Designing a minibinder against an SRPBCC family protein

The target is an SRPBCC family protein, or possibly one domain of it. Its site combines a helical stretch rich in hydrophobic residues with nearby strands and loops, and includes several arginines.

Target sequence: MSSLTVTATPRSSAPAAVVYAALLDAESWPSWSSYYEVEWDLPARVDRPARAGDRRTVCSRVGRVCCRERIVELVPDWRFSYEQAAGPFESHRGSVDLARVSDGGTDVTWSAIYRHALPLLNTVRRQRLQILVHDLASYANSIVSRHS

Starting binder, 73 residues: MELTEEEKKRAKKIADRVLDEAIEAGKFDADPNVSGGEEYVANKLIEAVKEEMDLSPEKQYKAVLFMLRYLFL

The two are predicted to dock like this:
Amino acid sequence: MSSLTVTATPRSSAPAAVVYAALLDAESWPSWSSYYEVEWDLPARVDRPARAGDRRTVCSRVGRVCCRERIVELVPDWRFSYEQAAGPFESHRGSVDLARVSDGGTDVTWSAIYRHALPLLNTVRRQRLQILVHDLASYANSIVSRHS
Amino acid sequence: MELTEEEKKRAKKIADRVLDEAIEAGKFDADPNVSGGEEYVANKLIEAVKEEMDLSPEKQYKAVLFMLRYLFL
Repeated sequence: MSSLTVTATPRSSAPAAVVYAALLDAESWPSWSSYYEVEWDLPARVDRPARAGDRRTVCSRVGRVCCRERIVELVPDWRFSYEQAAGPFESHRGSVDLARVSDGGTDVTWSAIYRHALPLLNTVRRQRLQILVHDLASYANSIVSRHS
Repeated sequence: MELTEEEKKRAKKIADRVLDEAIEAGKFDADPNVSGGEEYVANKLIEAVKEEMDLSPEKQYKAVLFMLRYLFL
């Protein structure tokens, strides 16, 4: 058995708070990412901030691949980390870490660890993560442009 | 050597069928009781390319990568 760590760090011109808010805004994900559905699993979520232990359902564009993830750690404006809920997959963990840059923008680092690896599947996993974090950074840019 | 447009068209058909069969067999499901659905499908694509597409080993690799990107990217 082998494991794979993938990471990518695009820069967004948006402040870290904007990037962090976009991650938490489940309803926005279909508009900027390849996921067609992201939904918090708790009925009363809109009444309180998200926190460690909260779960989300995340479904790919074809609706045939849905994963459940659990929030492991949230540090507002700095970190959004998650793991897949216990199940038949070897669990993977992911983290988005935000670093402020001097011009007011943010380095957006998305890292993920996968426990099951096939060489060709790992290639696609790297590409998917690179696209996903780039799209997040670009979406955050577009939010700032609309409000500036 | 790149895949031809005809080879890409055939690869998409095979990929869709393999995914449909995996779903019907209960092997491709986001339910936590189903293990390794992406890996199951990837292995079935490798097998199908070898059996159904008369390609060189190099092009077989490219076909499987194309299929994985088509399904999961």

All structures and outcomes here are computed, and none has been checked by experiment. Each trial alters the running best, initially the starting binder, and is compared with it. Replaced residues always belong to the binder.

Trial 1. What happens with tryptophan in place of Asp20, threonine in place of Glu38 and glutamine in place of Tyr70? Asp20 forms a salt bridge with target Arg64. Glu38 pairs with target Arg125 and Arg128 and touches Leu121, while Tyr70 has a backbone hydrogen bond with target Arg61.

Result: Predicted binding is about unchanged, so the starting design stays. Trp20 finds no lasting partner and Gln70 only grazes the target, but Thr38 hydrogen-bonds to the backbone of target Pro88. Binder Asp31 also pairs with target Arg68, so gains may offset the lost salt bridges.

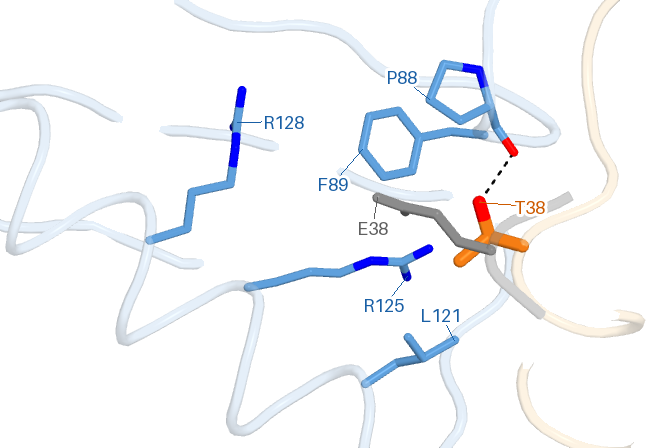
Threonine in place of Glu38 near target Pro88, Arg125 and Arg128, with the old side chain gray, the new one orange and target residues blue. These views use one predicted model apiece and draw its polar contacts as dashes; the text follows the consensus of the predictions, so the two can differ.

Trial 2. What does tryptophan in place of Asn43 do? This second-helix asparagine only brushes target Leu118.

Result: The model sees little difference, and the replacement is not kept. Trp43 rests against the leucine, but that extra hydrophobic contact seems insufficient by itself.

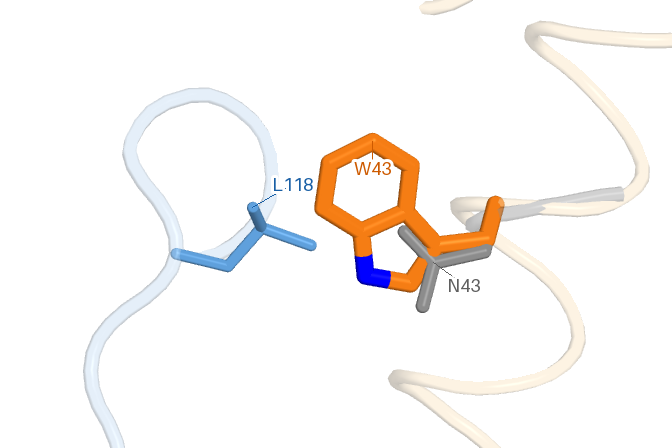
Tryptophan in place of Asn43, beside target Leu118.

Trial 3. How does the binder fare with glutamate in place of Pro32, tyrosine in place of Val34 and valine in place of Leu65? In the binder's loop, Pro32 grazes target Ala86 and Val34 has no regular partner. Leu65, in the third helix, lies against target Thr123.

Result: This variant comes out behind in the prediction. None of the new side chains makes much contact, and the binder shifts, pulling its Leu73 off target Gln127 and Ile131. Weaker packing along the target helix may be responsible.

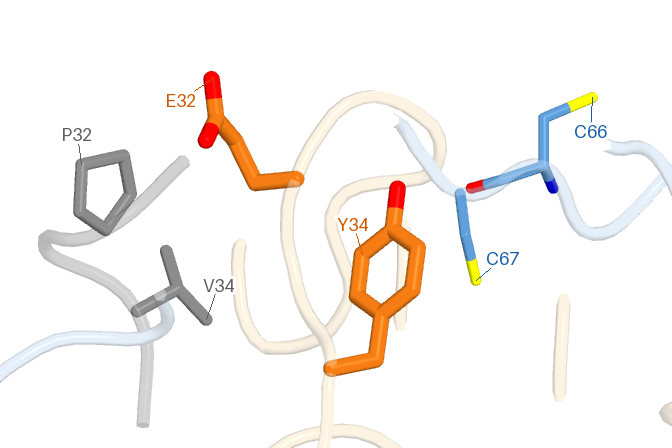
Tyrosine in place of Val34 and glutamate in place of Pro32 near target Cys66 and Cys67, with the old binder overlaid on the new pose.

Trial 4. What about valine in place of Leu19, glutamine in place of Leu65 and phenylalanine in place of Arg69? Leu19 touches target Arg64, Leu65 touches target Thr123, and Arg69 hydrogen-bonds to target Gln127.

Result: The set is expected to hurt. Phe69 settles against target Val124 and Gln127, but Val19 loses contact, Gln65 barely reaches the helix, and binder Glu38 lets go of target Arg128. The new ring probably cannot repay these losses.

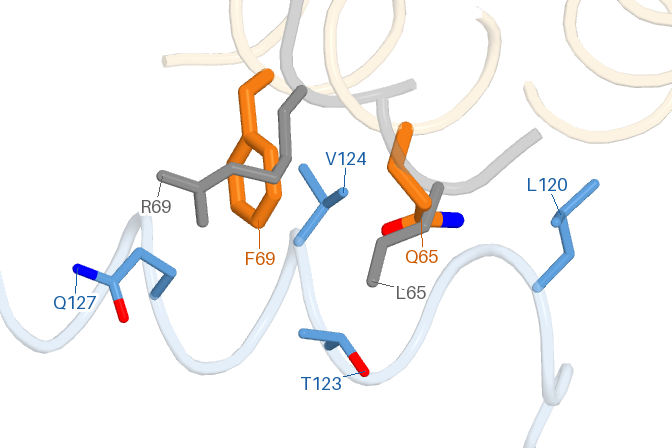
Phenylalanine in place of Arg69 and glutamine in place of Leu65, with target Thr123, Val124 and Gln127.

Trial 5. What follows from asparagine in place of Asp20, tyrosine in place of Glu39 and valine in place of Arg69? Asp20 pairs with target Arg64, Glu39 lies against target His116 and Leu118, and Arg69 bonds to target Gln127.

Result: The binder is far less likely to bind, by the model, which cannot place it reliably. Removing three charged side chains together may cost too many polar interactions.

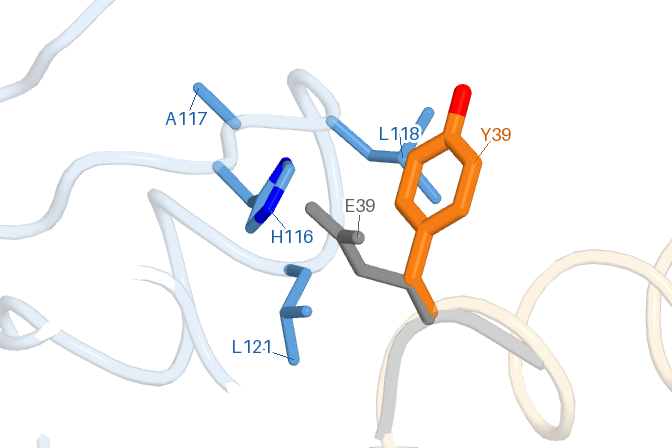
Tyrosine in place of Glu39 near target His116 and Leu118, overlaid on the earlier pose.

Trial 6. What is the effect of valine in place of Ala30, tyrosine in place of Asn43 and glutamine in place of Leu68? Ala30 touches target Cys66, Asn43 skims target Leu118, and Leu68 meets target Leu120 and Val124.

Result: The combination is predicted to stabilize the complex and becomes the running best. Val30 contacts target Arg64, Tyr43 covers Leu118, and Gln68 retains Val124. Binder Asp31 gains a salt bridge to target Arg68, and binder Gly36 forms backbone hydrogen bonds with target Gly87 and Phe89. A better-seated loop may explain the gain, though no single replacement can be credited.

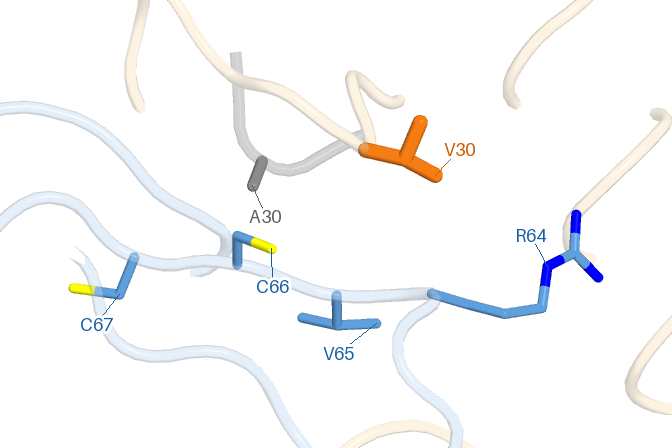
Valine in place of Ala30, beside target Arg64, Val65 and Cys66.

Trial 7. Does aspartate in place of Glu39 matter? The glutamate now pairs with target Arg115 and touches Leu121 and the like-charged Glu90.

Result: Predicted binding is reduced. Asp39 reaches target His116 and the backbone of Ala117, but loses the salt bridge while staying near Glu90. The shorter acid apparently keeps the repulsion without the compensating attraction.

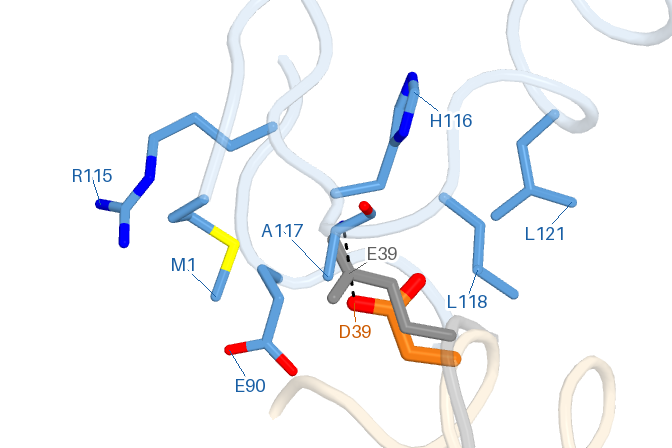
Aspartate in place of Glu39, among target Glu90, Arg115, His116 and Ala117.

Trial 8. What comes of arginine in place of Glu38, proline in place of Ala42 and alanine in place of Leu65? Glu38 bonds to the backbone of target Pro88, touches Phe89 and Leu121, and pairs with Arg125. Ala42 meets target Leu121, and Leu65 meets target Thr123.

Result: These are expected to hurt severely, and no dependable pose emerges. Arg38 would face a positive charge, proline could disrupt the second helix, and alanine offers less packing. Any of these might contribute.

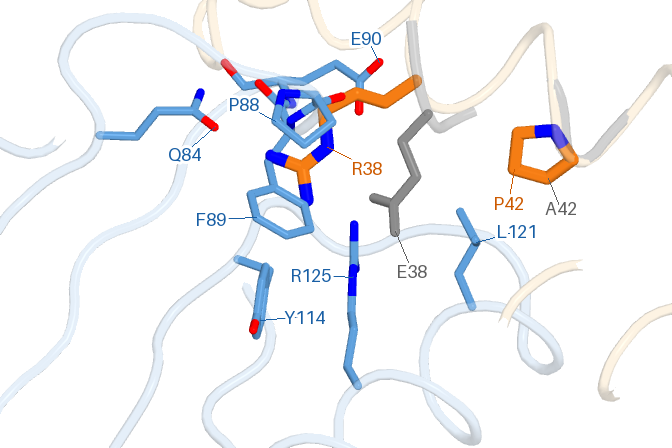
Arginine in place of Glu38 and proline in place of Ala42 near target Pro88, Leu121 and Arg125, overlaid on the earlier pose.

Trial 9. How about valine in place of Glu38, glutamine in place of Tyr43 and leucine in place of Ile46? Glu38 links to target Pro88 and Arg125. Tyr43 lies on target Leu118, which Ile46 lightly touches.

Result: The design falls far behind in the prediction. Val38 keeps the backbone bond and packing but has no salt bridge, and neither Gln43 nor Leu46 holds target Leu118. Since threonine at 38 is tolerated in trial 1, the lost charge may be only part of the cause.

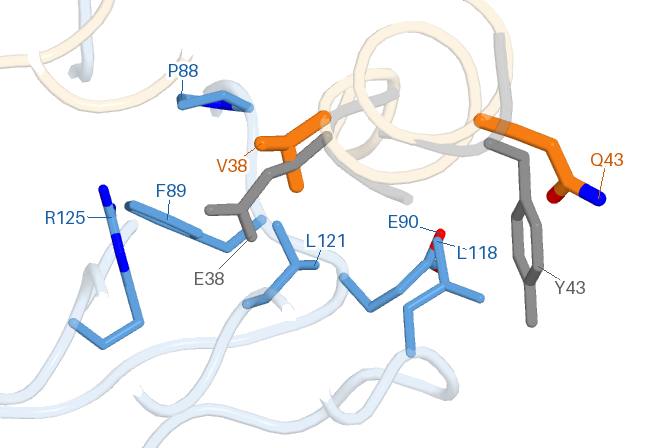
Valine in place of Glu38 and glutamine in place of Tyr43, with target Pro88, Leu118 and Arg125.

Trial 10. What does tyrosine in place of Asp20 do alone? This first-helix aspartate pairs with target Arg64.

Result: Predicted binding is sharply reduced, and the binder's position becomes uncertain. The salt bridge probably anchors this design, although trial 1 shows that a variant with other contacts can manage without it.

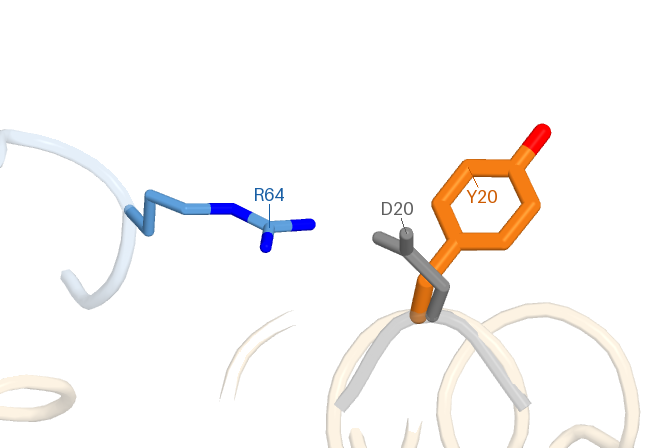
Tyrosine in place of Asp20 beside target Arg64, overlaid on the earlier pose.

Trial 11. What happens with leucine in place of Asp20, glutamine in place of Glu38 and isoleucine in place of Phe72? The acids pair with target Arg64 and Arg125, respectively. Phe72 touches target Val65 and Pro88 and has a backbone hydrogen bond with Arg128.

Result: The set is predicted to destabilize the complex greatly, leaving no trustworthy pose. Neutralizing both acids is a plausible cause, but losing the ring may also matter.

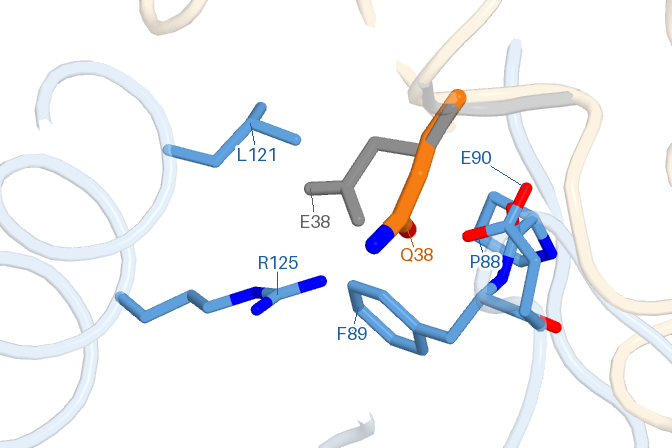
Glutamine in place of Glu38 near target Pro88 and Arg125, overlaid on the earlier pose.

Trial 12. And histidine in place of Leu19, tyrosine in place of Asp20 and phenylalanine in place of Leu65? Leu19 and Asp20 both engage target Arg64, while Leu65 touches target Thr123.

Result: Binding is much less likely, by the model, and the placement is unresolved. Tyr20 alone does similar damage in trial 10, so little can be learned about its companions.

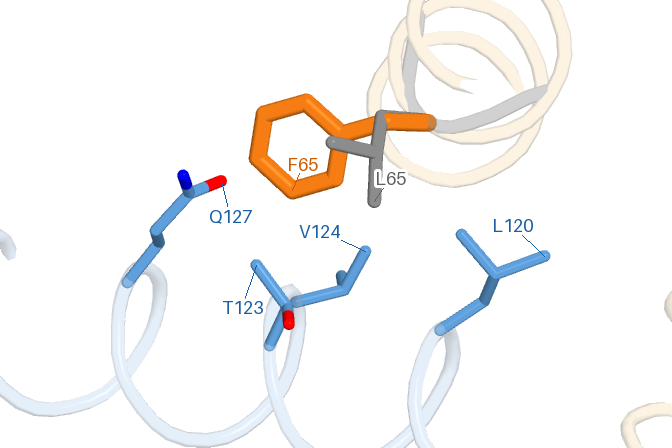
Phenylalanine in place of Leu65 near target Leu120 and Thr123, overlaid on the earlier pose.

Trial 13. What is the effect of glycine in place of Pro32, leucine in place of Gln68 and histidine in place of Tyr70? Pro32 touches target Cys66, Ala86 and Gly87 and has a backbone bond with Arg68. Gln68 meets target Val124, and Tyr70 meets target Val62.

Result: This variant comes out ahead in the prediction and is the new running best. The binder shifts, with Leu68 against target Leu120 and Leu121 and His70 making a backbone hydrogen bond with target Arg61. Gly32 barely contacts the target, and the binder's loop loses its bonds to target Gly87. Restoring leucine to a hydrophobic patch plausibly helps, though its effect is not isolated.

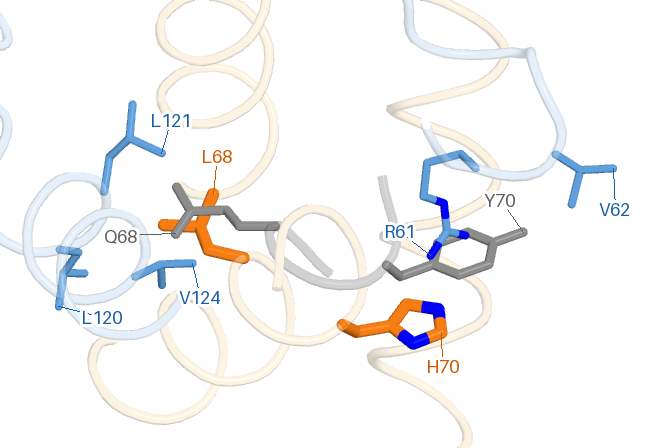
Leucine in place of Gln68 and histidine in place of Tyr70, with target Arg61, Val62, Leu120 and Leu121.

Trial 14. What does tyrosine in place of Phe72 change? The phenylalanine, late in the third helix, has a backbone hydrogen bond with target Arg128.

Result: The added hydroxyl is expected to hurt. The backbone bond survives, while binder Ile23 loses touch with target Arg64. These contacts do not clearly explain the decline.

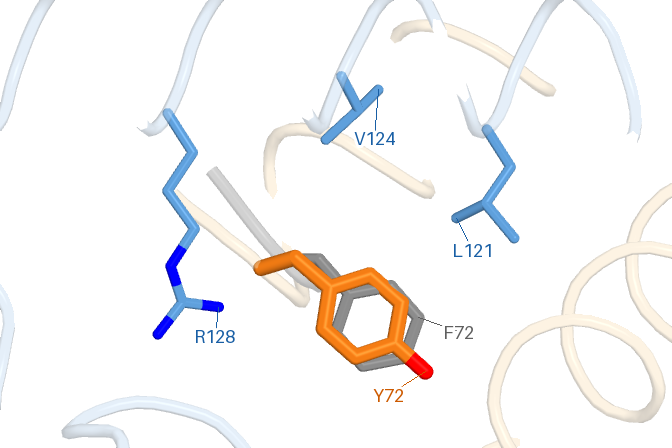
Tyrosine in place of Phe72, near target Leu121, Val124 and Arg128.

Trial 15. How does leucine in place of Phe28 fare? This loop residue rests on target Val65.

Result: Predicted binding is greatly reduced. Leu28 touches target Pro88 instead, binder Val30 leaves target Cys67, and binder Asp31 loses its salt bridge to target Arg68. The aromatic ring may position the loop for its neighbors' contacts.

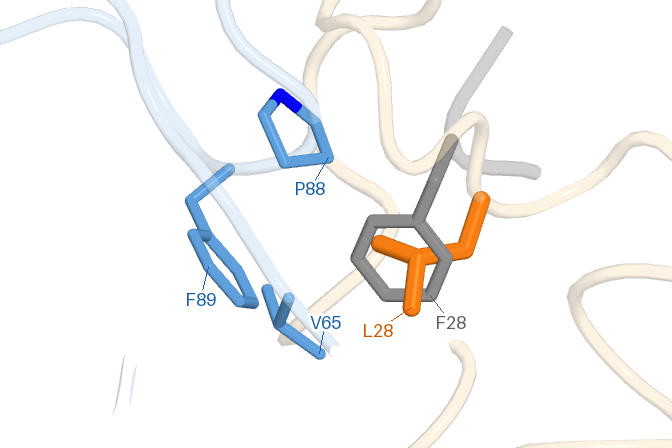
Leucine in place of Phe28 near target Val65 and Pro88, with the old binder overlaid on the new pose.

Trial 16. What follows from glutamine in place of Asp16, tyrosine in place of Asp20 and threonine in place of Arg69? Asp16 has no consistent target partner, Asp20 pairs with target Arg64, and Arg69 bonds to target Gln127.

Result: The variant lands far behind in the prediction. The binder moves, Gln16 and Tyr20 make no lasting contact, and Thr69 only skims target Val62 and Val124. New loop contacts seem unable to replace the lost salt bridge and hydrogen bond.

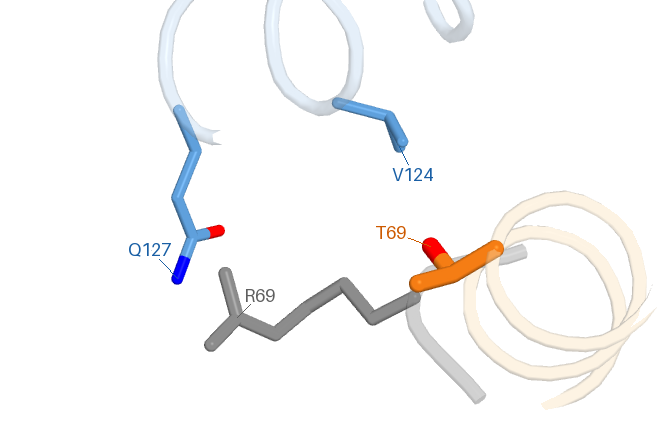
Threonine in place of Arg69, near target Val124 and Gln127.

Trial 17. What about serine in place of Asp31, tryptophan in place of Glu38 and lysine in place of Arg69? Asp31 pairs with target Arg68. Glu38 touches target Leu121 and pairs with Arg125 and Arg128, and Arg69 bonds to target Gln127.

Result: Together they are predicted to destabilize the complex strongly. In a shifted pose, Trp38 lies against target Val65, Pro88 and Phe89, but Ser31 has no partner and Lys69 scarcely reaches Gln127. Added bulk appears a poor trade for the polar links.

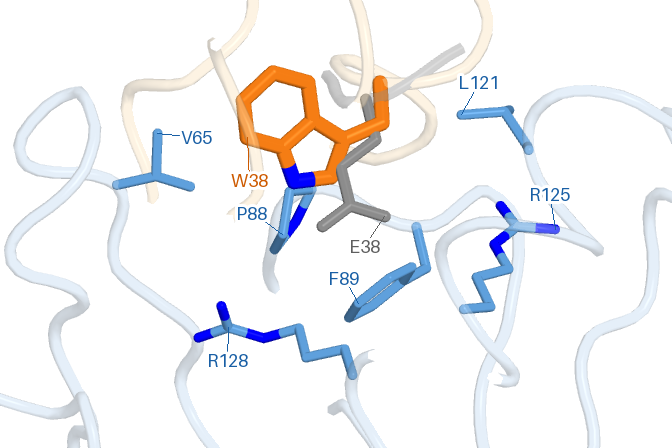
Tryptophan in place of Glu38, with target Val65, Pro88, Phe89, Arg125 and Arg128.

Trial 18. What does proline in place of Ser35 do? The serine, in the loop before the second helix, grazes target Ala86.

Result: Predicted binding is improved, and this becomes the running best. The binder shifts and Pro35 contacts target Glu90. Binder Gly36 gains a backbone hydrogen bond with target Pro88, which binder Phe28 now also touches. Proline restricts backbone motion and may hold the loop in a shape that suits the target.

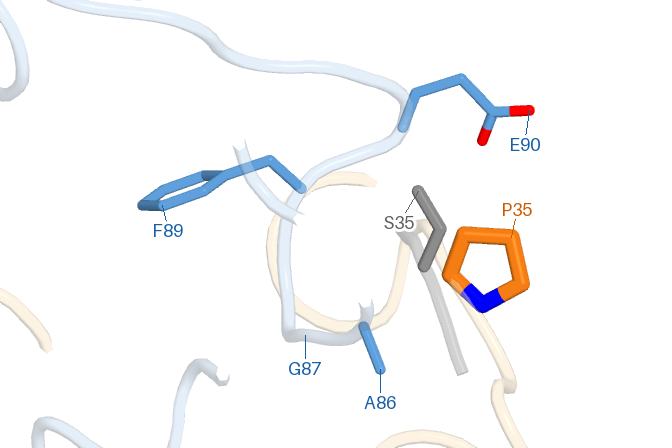
Proline in place of Ser35, near target Ala86, Gly87, Phe89 and Glu90.

Trial 19. What comes of leucine in place of Asn33, valine in place of Leu65 and glutamate in place of Leu73? Asn33 brushes target Ala85 and Ala86. Leu65 meets target Leu120 and Thr123, and the terminal Leu73 lies against target Gln127, Arg128 and Ile131.

Result: The model makes binding far less likely and settles on no convincing pose. Shortening one leucine and swapping another for an acid probably weakens packing along the target helix.

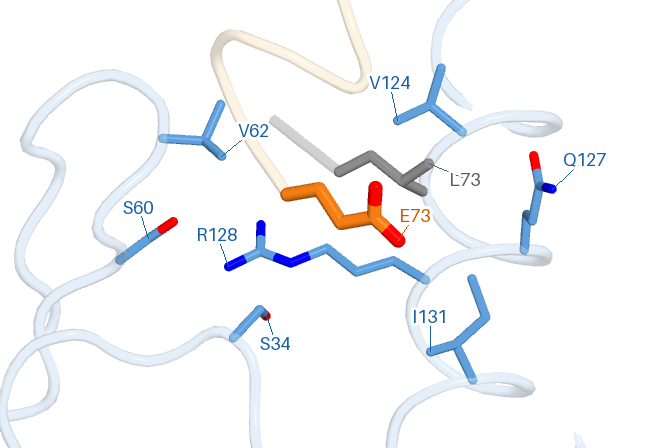
Glutamate in place of Leu73 near target Gln127, Arg128 and Ile131, overlaid on the earlier pose.

The overall best is the design from trial 18, which comes out far ahead of the start in the prediction and has a confidently modelled interface. It carries Val30, Gly32, Pro35, Tyr43 and His70, with position 68 back to its original leucine.

Final sequence: MELTEEEKKRAKKIADRVLDEAIEAGKFDVDGNVPGGEEYVAYKLIEAVKEEMDLSPEKQYKAVLFMLRHLFL

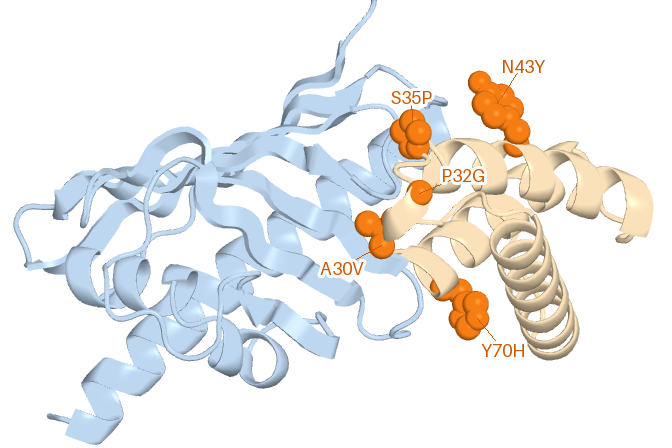
The final complex, with the target pale blue, the binder pale orange and side chains that differ from the start shown as orange spheres.

Against this target, the predictions favor acids facing its arginines: binder Asp20 with target Arg64, Asp31 with target Arg68, and Glu38 with target Arg125 and Arg128. At binder position 39, glutamate is preferred to the shorter aspartate.

They also favor hydrophobic cover. Binder Tyr61, Val64, Leu65, Leu68 and Leu73 line the target helix from Leu120 to Ile131, supported by hydrogen bonds from binder Arg69 and the backbone of Phe72. Binder Tyr43 and Ile46 cover target Leu118. In the loop, the predictions favor Phe28 against target Val65 and Pro88, and Pro35 ahead of the glycines whose backbones bond to target Pro88 and Phe89.

The clearest things to avoid, each tested alone, are tyrosine at binder position 20 or 72, leucine at 28 and aspartate at 39. Replacing Leu65 or Arg69 always accompanies poorer predictions, and replacing Glu38 usually does, but these are tested only in combinations, so those warnings are less certain.